Nanobody variants against a DUF2087 domain-containing protein

A histidine on one of the target's helices sits at the heart of this site, where the nanobody's framework and its CDR3 loop close around it. The target is a DUF2087 domain-containing protein from Streptomycetaceae. Every structure and outcome here is a computed view of the interface, and none is a laboratory measurement.

Target sequence: MTTIPRRRARLEQLLTHLAETLFERDRPYTEREVNEALLTVHEDCSALRRHLVDGGLLVRPRDGSSYRRVR

Starting nanobody: EVQLLESGGGEVQPGGSLRLSCAASGFTVSTAVMSWYRQAPGKQREWVSVIKYGGSTIYAESVKGRFTISRDNAKNTLYLQMSSLRAEDTAVYYCTSIYKTYGRIEDLLPYWGQGTLVTVKP

This is the structural model for those sequences.
Amino acid sequence: MTTIPRRRARLEQLLTHLAETLFERDRPYTEREVNEALLTVHEDCSALRRHLVDGGLLVRPRDGSSYRRVR
Amino acid sequence: EVQLLESGGGEVQPGGSLRLSCAASGFTVSTAVMSWYRQAPGKQREWVSVIKYGGSTIYAESVKGRFTISRDNAKNTLYLQMSSLRAEDTAVYYCTSIYKTYGRIEDLLPYWGQGTLVTVKP
């Protein structure tokens, strides 16, 4: 069983901070709206969006047309 | 170097008002996502409000209608106007910023001020 790297822990804290500051909870967002918000903090909005979804902070339907912050 | 310096905290009666200030240096507040957080004794730090690059604002439900976030770009300063204060608003209030970076996502770093104490007397 491996320990969680310090880099991963920092990323999780950063993603939580971004979710809290950029998105209202339980409001629907288009992918464009999500990308525009993320571009205010980093050029690679697609990677940030994937991190937020993978971390369970944003939820999307299969077609990716509507995102929702859930935590 | 980036610095955030909060001021304006103090003691106030329930129902009272205070305005917090956050003087920023080392970056321009209008190009950043600026936020307020607070931490009450013995509790986890919680998000309060944000003003985004384009000027739009969001508030935590516990403060909506009572707190107003704003900025003065000429003074490079962020504000939090607090009104109808309650005992549960007692906390150290922190100014934070994230401004756009280029490079690895994990190197994106929020900056934090030292905090200013707000005490709402019971």

Numbering runs sequentially along each chain and follows no antibody scheme. The histidine is target H17, which hydrogen-bonds to binder Y37. CDR2 lies near target T21 to E24, where a helix gives way to a loop, and CDR3 reaches across target L14, V41 and H42. Each step mutates the template, meaning the best binder so far.

Step 1. Is K100Q likely to hurt the interaction with the target? Prediction: Yes, it likely hurts, and the template stays. In CDR3, K100 lies against target T40, V41 and H42 and hydrogen-bonds to the backbone of L39. The variant cannot be placed reliably, so a need for lysine's reach or charge is only an inference.

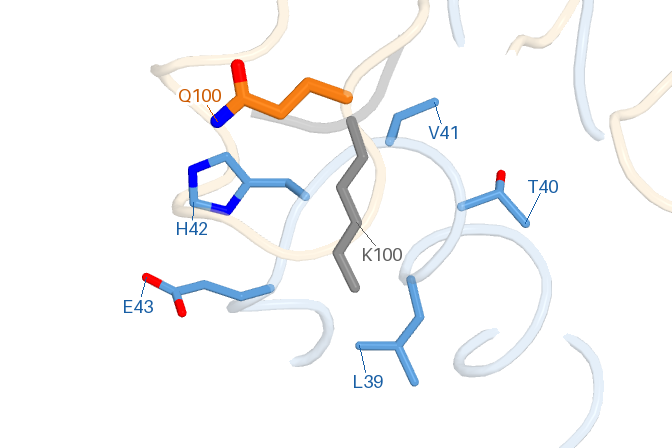
K100Q laid onto the earlier pose, with the old side chain gray, the new one orange and target L39 to E43 blue. Throughout, dashed lines are the polar contacts of just the one model drawn; only those that persist from model to model count as bonds in the text.

Step 2. What does S35E do to the modelled strength of the complex? Prediction: It weakens it greatly. The small CDR1 serine only grazes target T21, and the variant has no dependable pose. There may be too little room here for a longer, charged side chain.

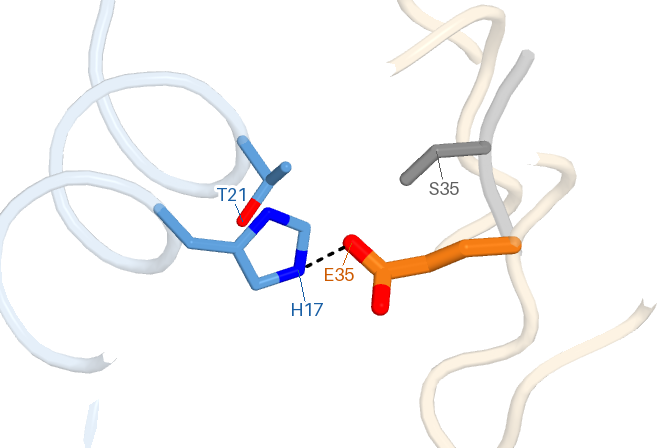
S35E beside target H17 and T21.

Step 3. Do K52L and K100Q together leave predicted binding unchanged? Prediction: No, it goes down. In CDR2, K52 rests on target L22 and donates a hydrogen bond to its backbone, which a leucine side chain cannot do. The new pose is uncertain, and since K100Q hurts alone, the cost of K52L is unknown.

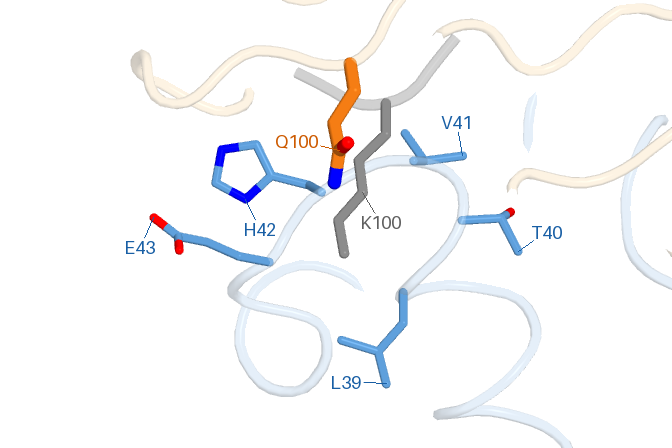
K100Q near target L39 to E43.

Step 4. Suppose I58R is present. Is the nanobody expected to become a poorer binder? Prediction: No, a far better one, and it becomes the template. This CDR2 isoleucine touches only target E24. Arginine keeps that contact and hydrogen-bonds to the backbone of target E20, T21 and F23. Carbonyls at a helix end often lack partners, and satisfying them probably outweighs the nearby positive charge of target R69.

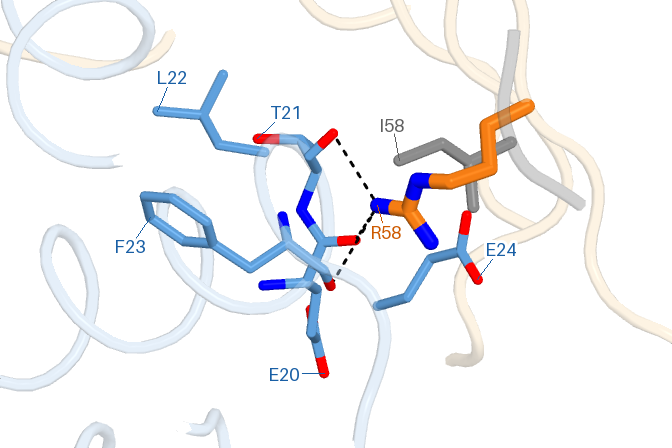
I58R with target E20 to E24.

Step 5. Are R58K and T101V likely to harm the interaction? Prediction: Yes, badly, so the template keeps R58. Lysine trades the backbone hydrogen bonds for a salt bridge with target E24. In CDR3, position 101 loses its main-chain bond to target V41, while binder V33 leaves target L22. The salt bridge seems poor compensation, though either mutation could be responsible.

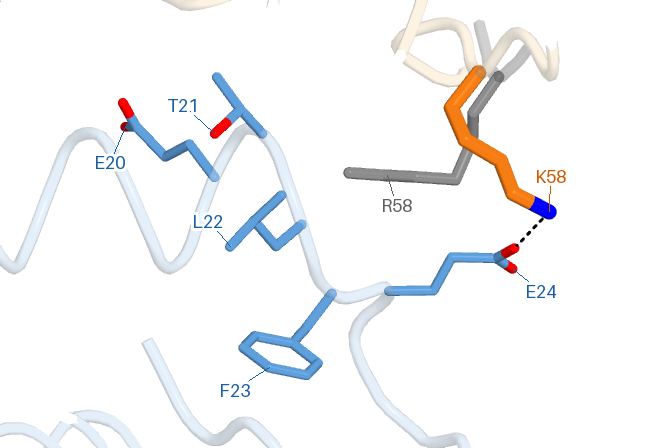
R58K with target E20 to E24.

Step 6. What does T101G do to the computed strength of the complex? Prediction: Nothing notable, and the template stays. Glycine preserves the main-chain bond to target V41 and adds one to E43. Binder L108 gains contact with target H42 as binder T96 loses target H17. The threonine side chain appears dispensable as long as the backbone stays engaged.

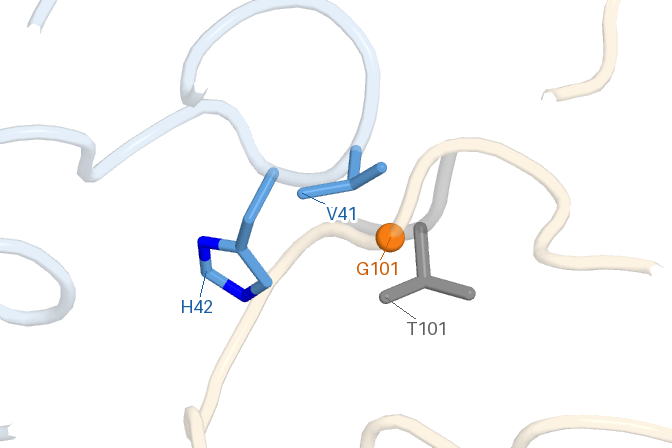
T101G beside target V41 and H42.

Step 7. Does I105L leave predicted binding unchanged? Prediction: Yes, essentially, so I105 is retained. This CDR3 isoleucine nestles among target H42, A47, L48 and H51. Leucine reaches only H42 and L48, which suggests that hydrophobic contact with these is the part that matters.

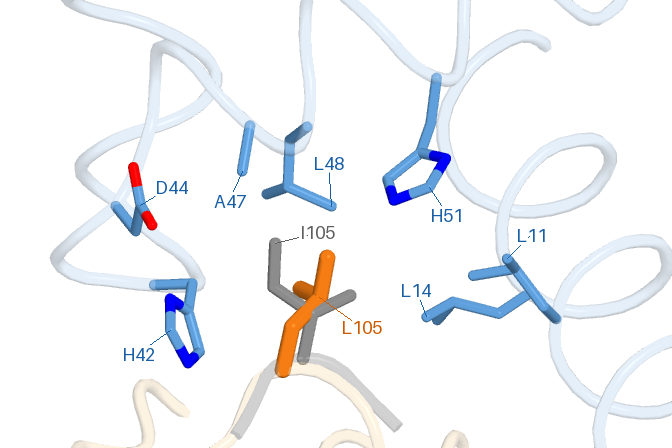
I105L among target H42, A47, L48 and H51.

Step 8. Suppose L108W is present. Is a poorer binder expected? Prediction: Yes, a much poorer one. In CDR3, L108 sits against target L14 and V41. Tryptophan keeps both and also meets target L18, H42 and L48, so the contacts alone do not explain the loss. The large ring may crowd a space that suits leucine.

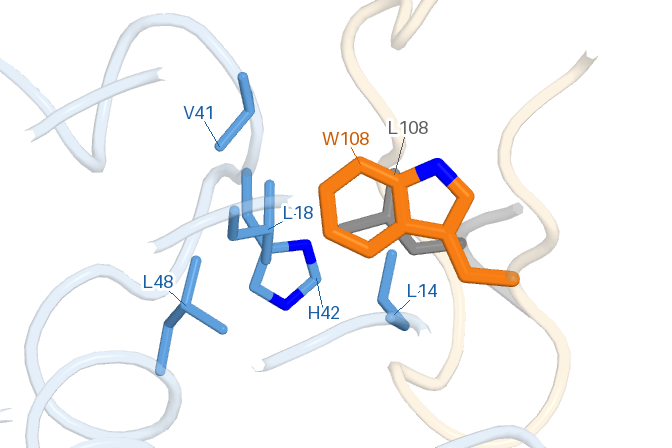
L108W among target L14, L18, V41, H42 and L48.

Step 9. Is D107W with L108D likely to hurt the interaction? Prediction: Yes, it likely does. Binder position 107, previously without a steady partner, now meets target R7 and L11. D108 exchanges leucine's hydrophobic contacts for a salt bridge with target R10, and binder I105 slips off target A47 and H51. The lost packing plausibly outweighs the gains.

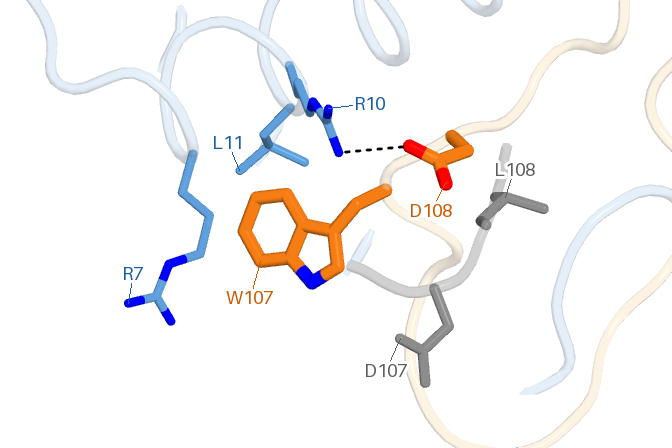
L108D and D107W near target R7, R10 and L11, with the old binder laid onto the new pose.

Step 10. What do R58K and E106D do to the modelled strength of the complex? Prediction: They weaken it sharply. Lysine bonds to the backbone of target E20 and F23 but misses T21, and binder V33 and K52 both let go of target L22. In CDR3, position 106 gives up only faint contact with target R7 and R10. Suspicion falls on R58K, although it is not tested alone.

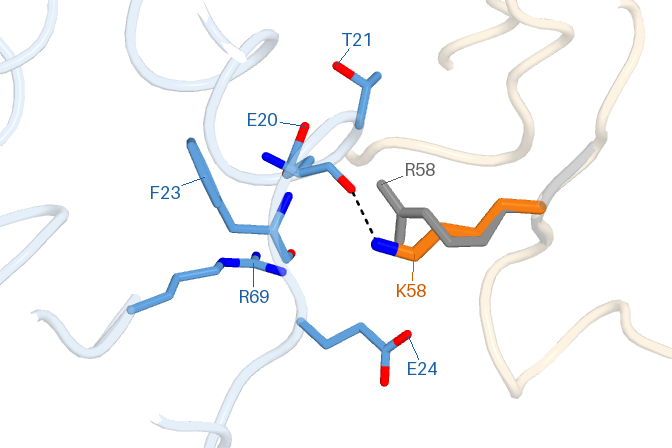
R58K near target E20, T21, F23, E24 and R69, with the old binder laid onto the new pose.

Step 11. Is predicted binding the same with S56T and L109P? Prediction: No, it falls. CDR2 position 56 has no lasting target contact either way, and proline at 109 loses a glancing touch on target R10. Binder L108 shifts from target V41 to H42, so proline may be reshaping CDR3, but the cause is unresolved.

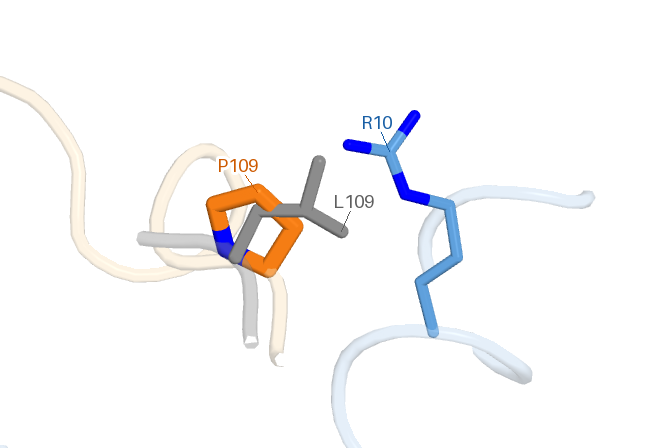
L109P beside target R10.

Step 12. Suppose the nanobody carries Y53P. Is it expected to bind more poorly? Prediction: No, it should bind better, and this becomes the template. Tyrosine and proline both rest on target T40, so the contacts offer no explanation. Proline might steady CDR2 while supplying all the packing this spot needs.

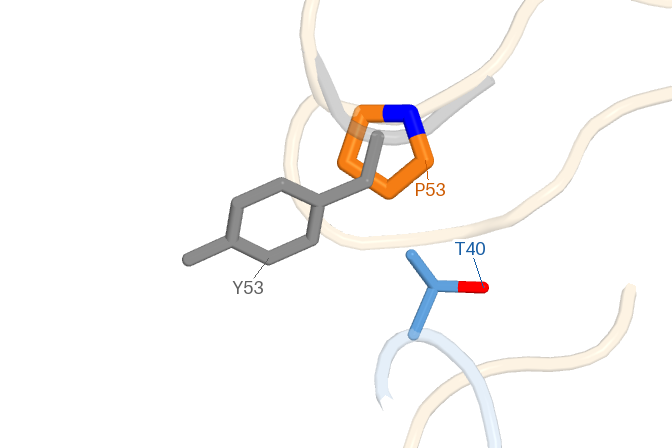
Y53P beside target T40.

Step 13. Are V50I and G103Q likely to damage the interaction? Prediction: Yes, severely. CDR2 position 50 still touches target T21, and the CDR3 backbone at 103 still bonds to target H42. The losses lie elsewhere, as binder W47, K52 and I105 stop packing against target E20, L22 and H51, respectively. Extra bulk at either position may push the surfaces apart.

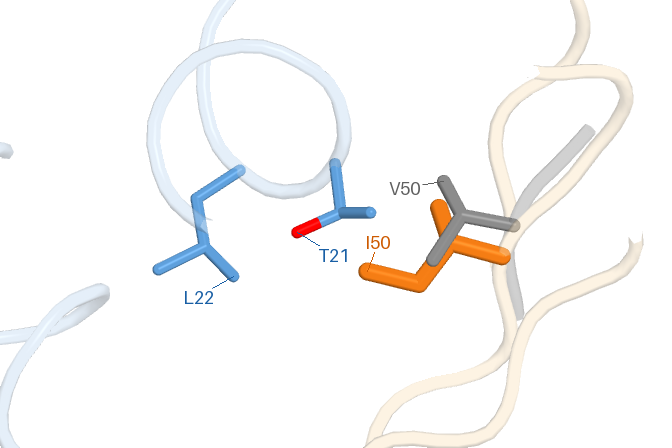
V50I beside target T21 and L22.

Step 14. How do R58A and P110Q affect the computed strength of the complex? Prediction: They weaken it greatly. Alanine loses all of arginine's contacts with the target. In CDR3, Q110 gains a hydrogen bond to target H17 but leaves L14, and binder L108 leaves target V41. Step 4 makes the missing arginine a likely cause, without clearing P110Q.

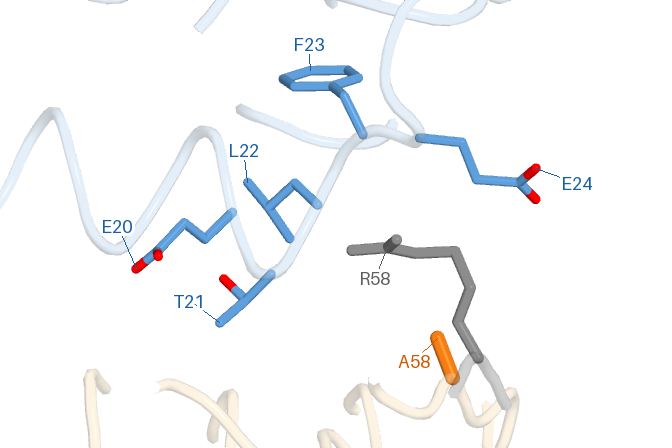
R58A with target E20 to E24.

Step 15. Do I98S and E106L leave predicted binding as it is? Prediction: No, it drops. In CDR3, I98 lightly brushes target L14, H17, L18 and V41, whereas serine hydrogen-bonds to H17. L106 gains target R7, R10 and L11, but binder L108 and P110 lose target V41 and L14, respectively. New contacts at the rim apparently cannot make up for a looser hydrophobic center.

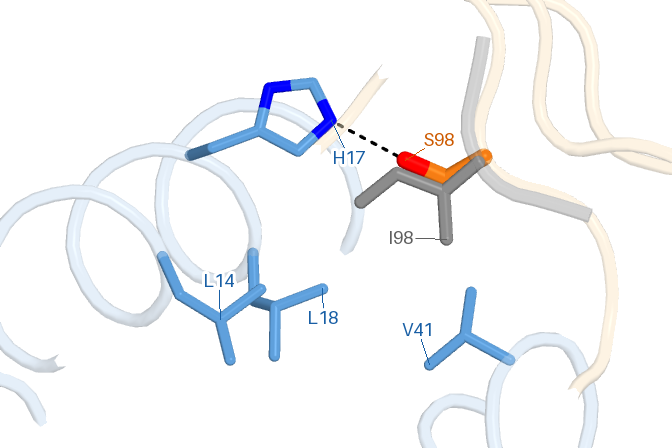
I98S among target L14, H17, L18 and V41.

Step 16. Suppose I105R is present. Should we expect a poorer binder? Prediction: Yes, a poorer one. Arginine keeps target H51 and bonds through its backbone to H42, but no longer packs against H42, A47 or L48. Since leucine is tolerated, this patch seems to prefer an aliphatic side chain to a charged one.

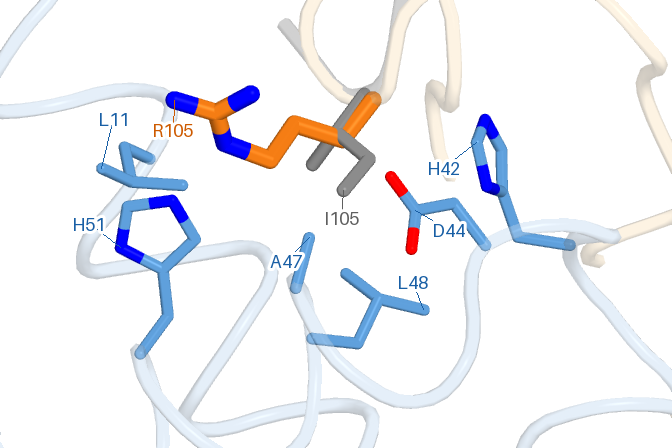
I105R among target H42, D44, A47, L48 and H51.

Step 17. Are V33N and P110V likely to hurt the interaction? Prediction: No, they should actually help, and both enter the template. In CDR1, N33 replaces valine's packing against target L22 and V41 with a hydrogen bond to T40. V110 keeps proline's hold on target L14 and H17. Binder R58 gains a salt bridge with target E24, although binder T96 and W112 leave target H17 and binder Y102 leaves target E43. The new polar contacts may explain the gain, but neither mutation can be credited alone.

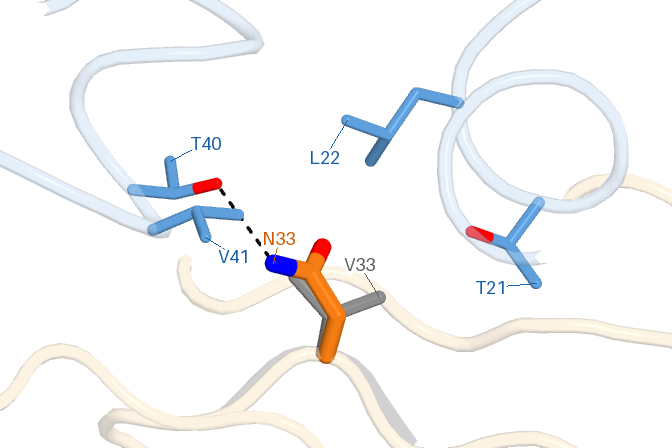
V33N near target T21, L22, T40 and V41.

Step 18. What does N33D do to the modelled strength of the complex? Prediction: It weakens it greatly, and N33 stays. Aspartate loses the bond to target T40 and only skims L22, T40 and V41. Binder K52 also releases target L22, and binder Y37 leaves target T21. Neutral valine and asparagine both fit here, so the likely problem is a negative charge against a largely nonpolar surface.

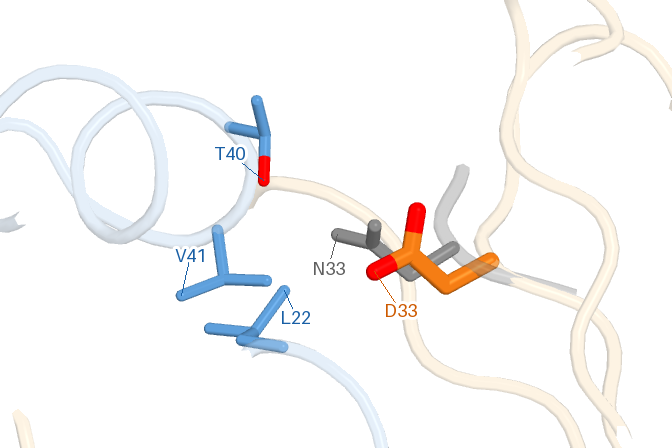
N33D near target L22, T40 and V41.

The best design overall is the template from step 17, carrying V33N, Y53P, I58R and P110V. It ranks far above the start, and its interface is predicted with confidence.

Final nanobody: EVQLLESGGGEVQPGGSLRLSCAASGFTVSTANMSWYRQAPGKQREWVSVIKPGGSTRYAESVKGRFTISRDNAKNTLYLQMSSLRAEDTAVYYCTSIYKTYGRIEDLLVYWGQGTLVTVKP

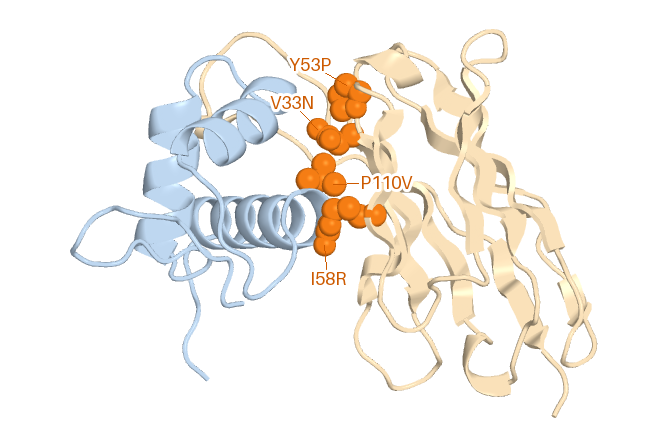
The final complex, with the target pale blue, the binder pale orange and the side chains that differ from the start as orange spheres.

The predictions favor, most clearly, arginine at binder position 58, donating hydrogen bonds to the target backbone at E20, T21 and F23. They also favor keeping binder K100 at the backbone of target L39. Binder K52 plays a similar role at target L22, and binder Y37 holds target H17 and E20, though neither is tested alone. Beside target T40, the preferred binder has proline at 53 and a neutral residue at 33.

Across target L14, V41, H42 and L48, the predictions favor medium-sized hydrophobic side chains in CDR3: isoleucine or leucine at 105, leucine at 108 and, on evidence from paired mutations, isoleucine at 98 and valine at 110. They disfavor acids at binder positions 33 and 35, arginine at 105, tryptophan at 108, added bulk at 50 and 103 together, and salt bridges gained at the expense of backbone bonds or hydrophobic packing.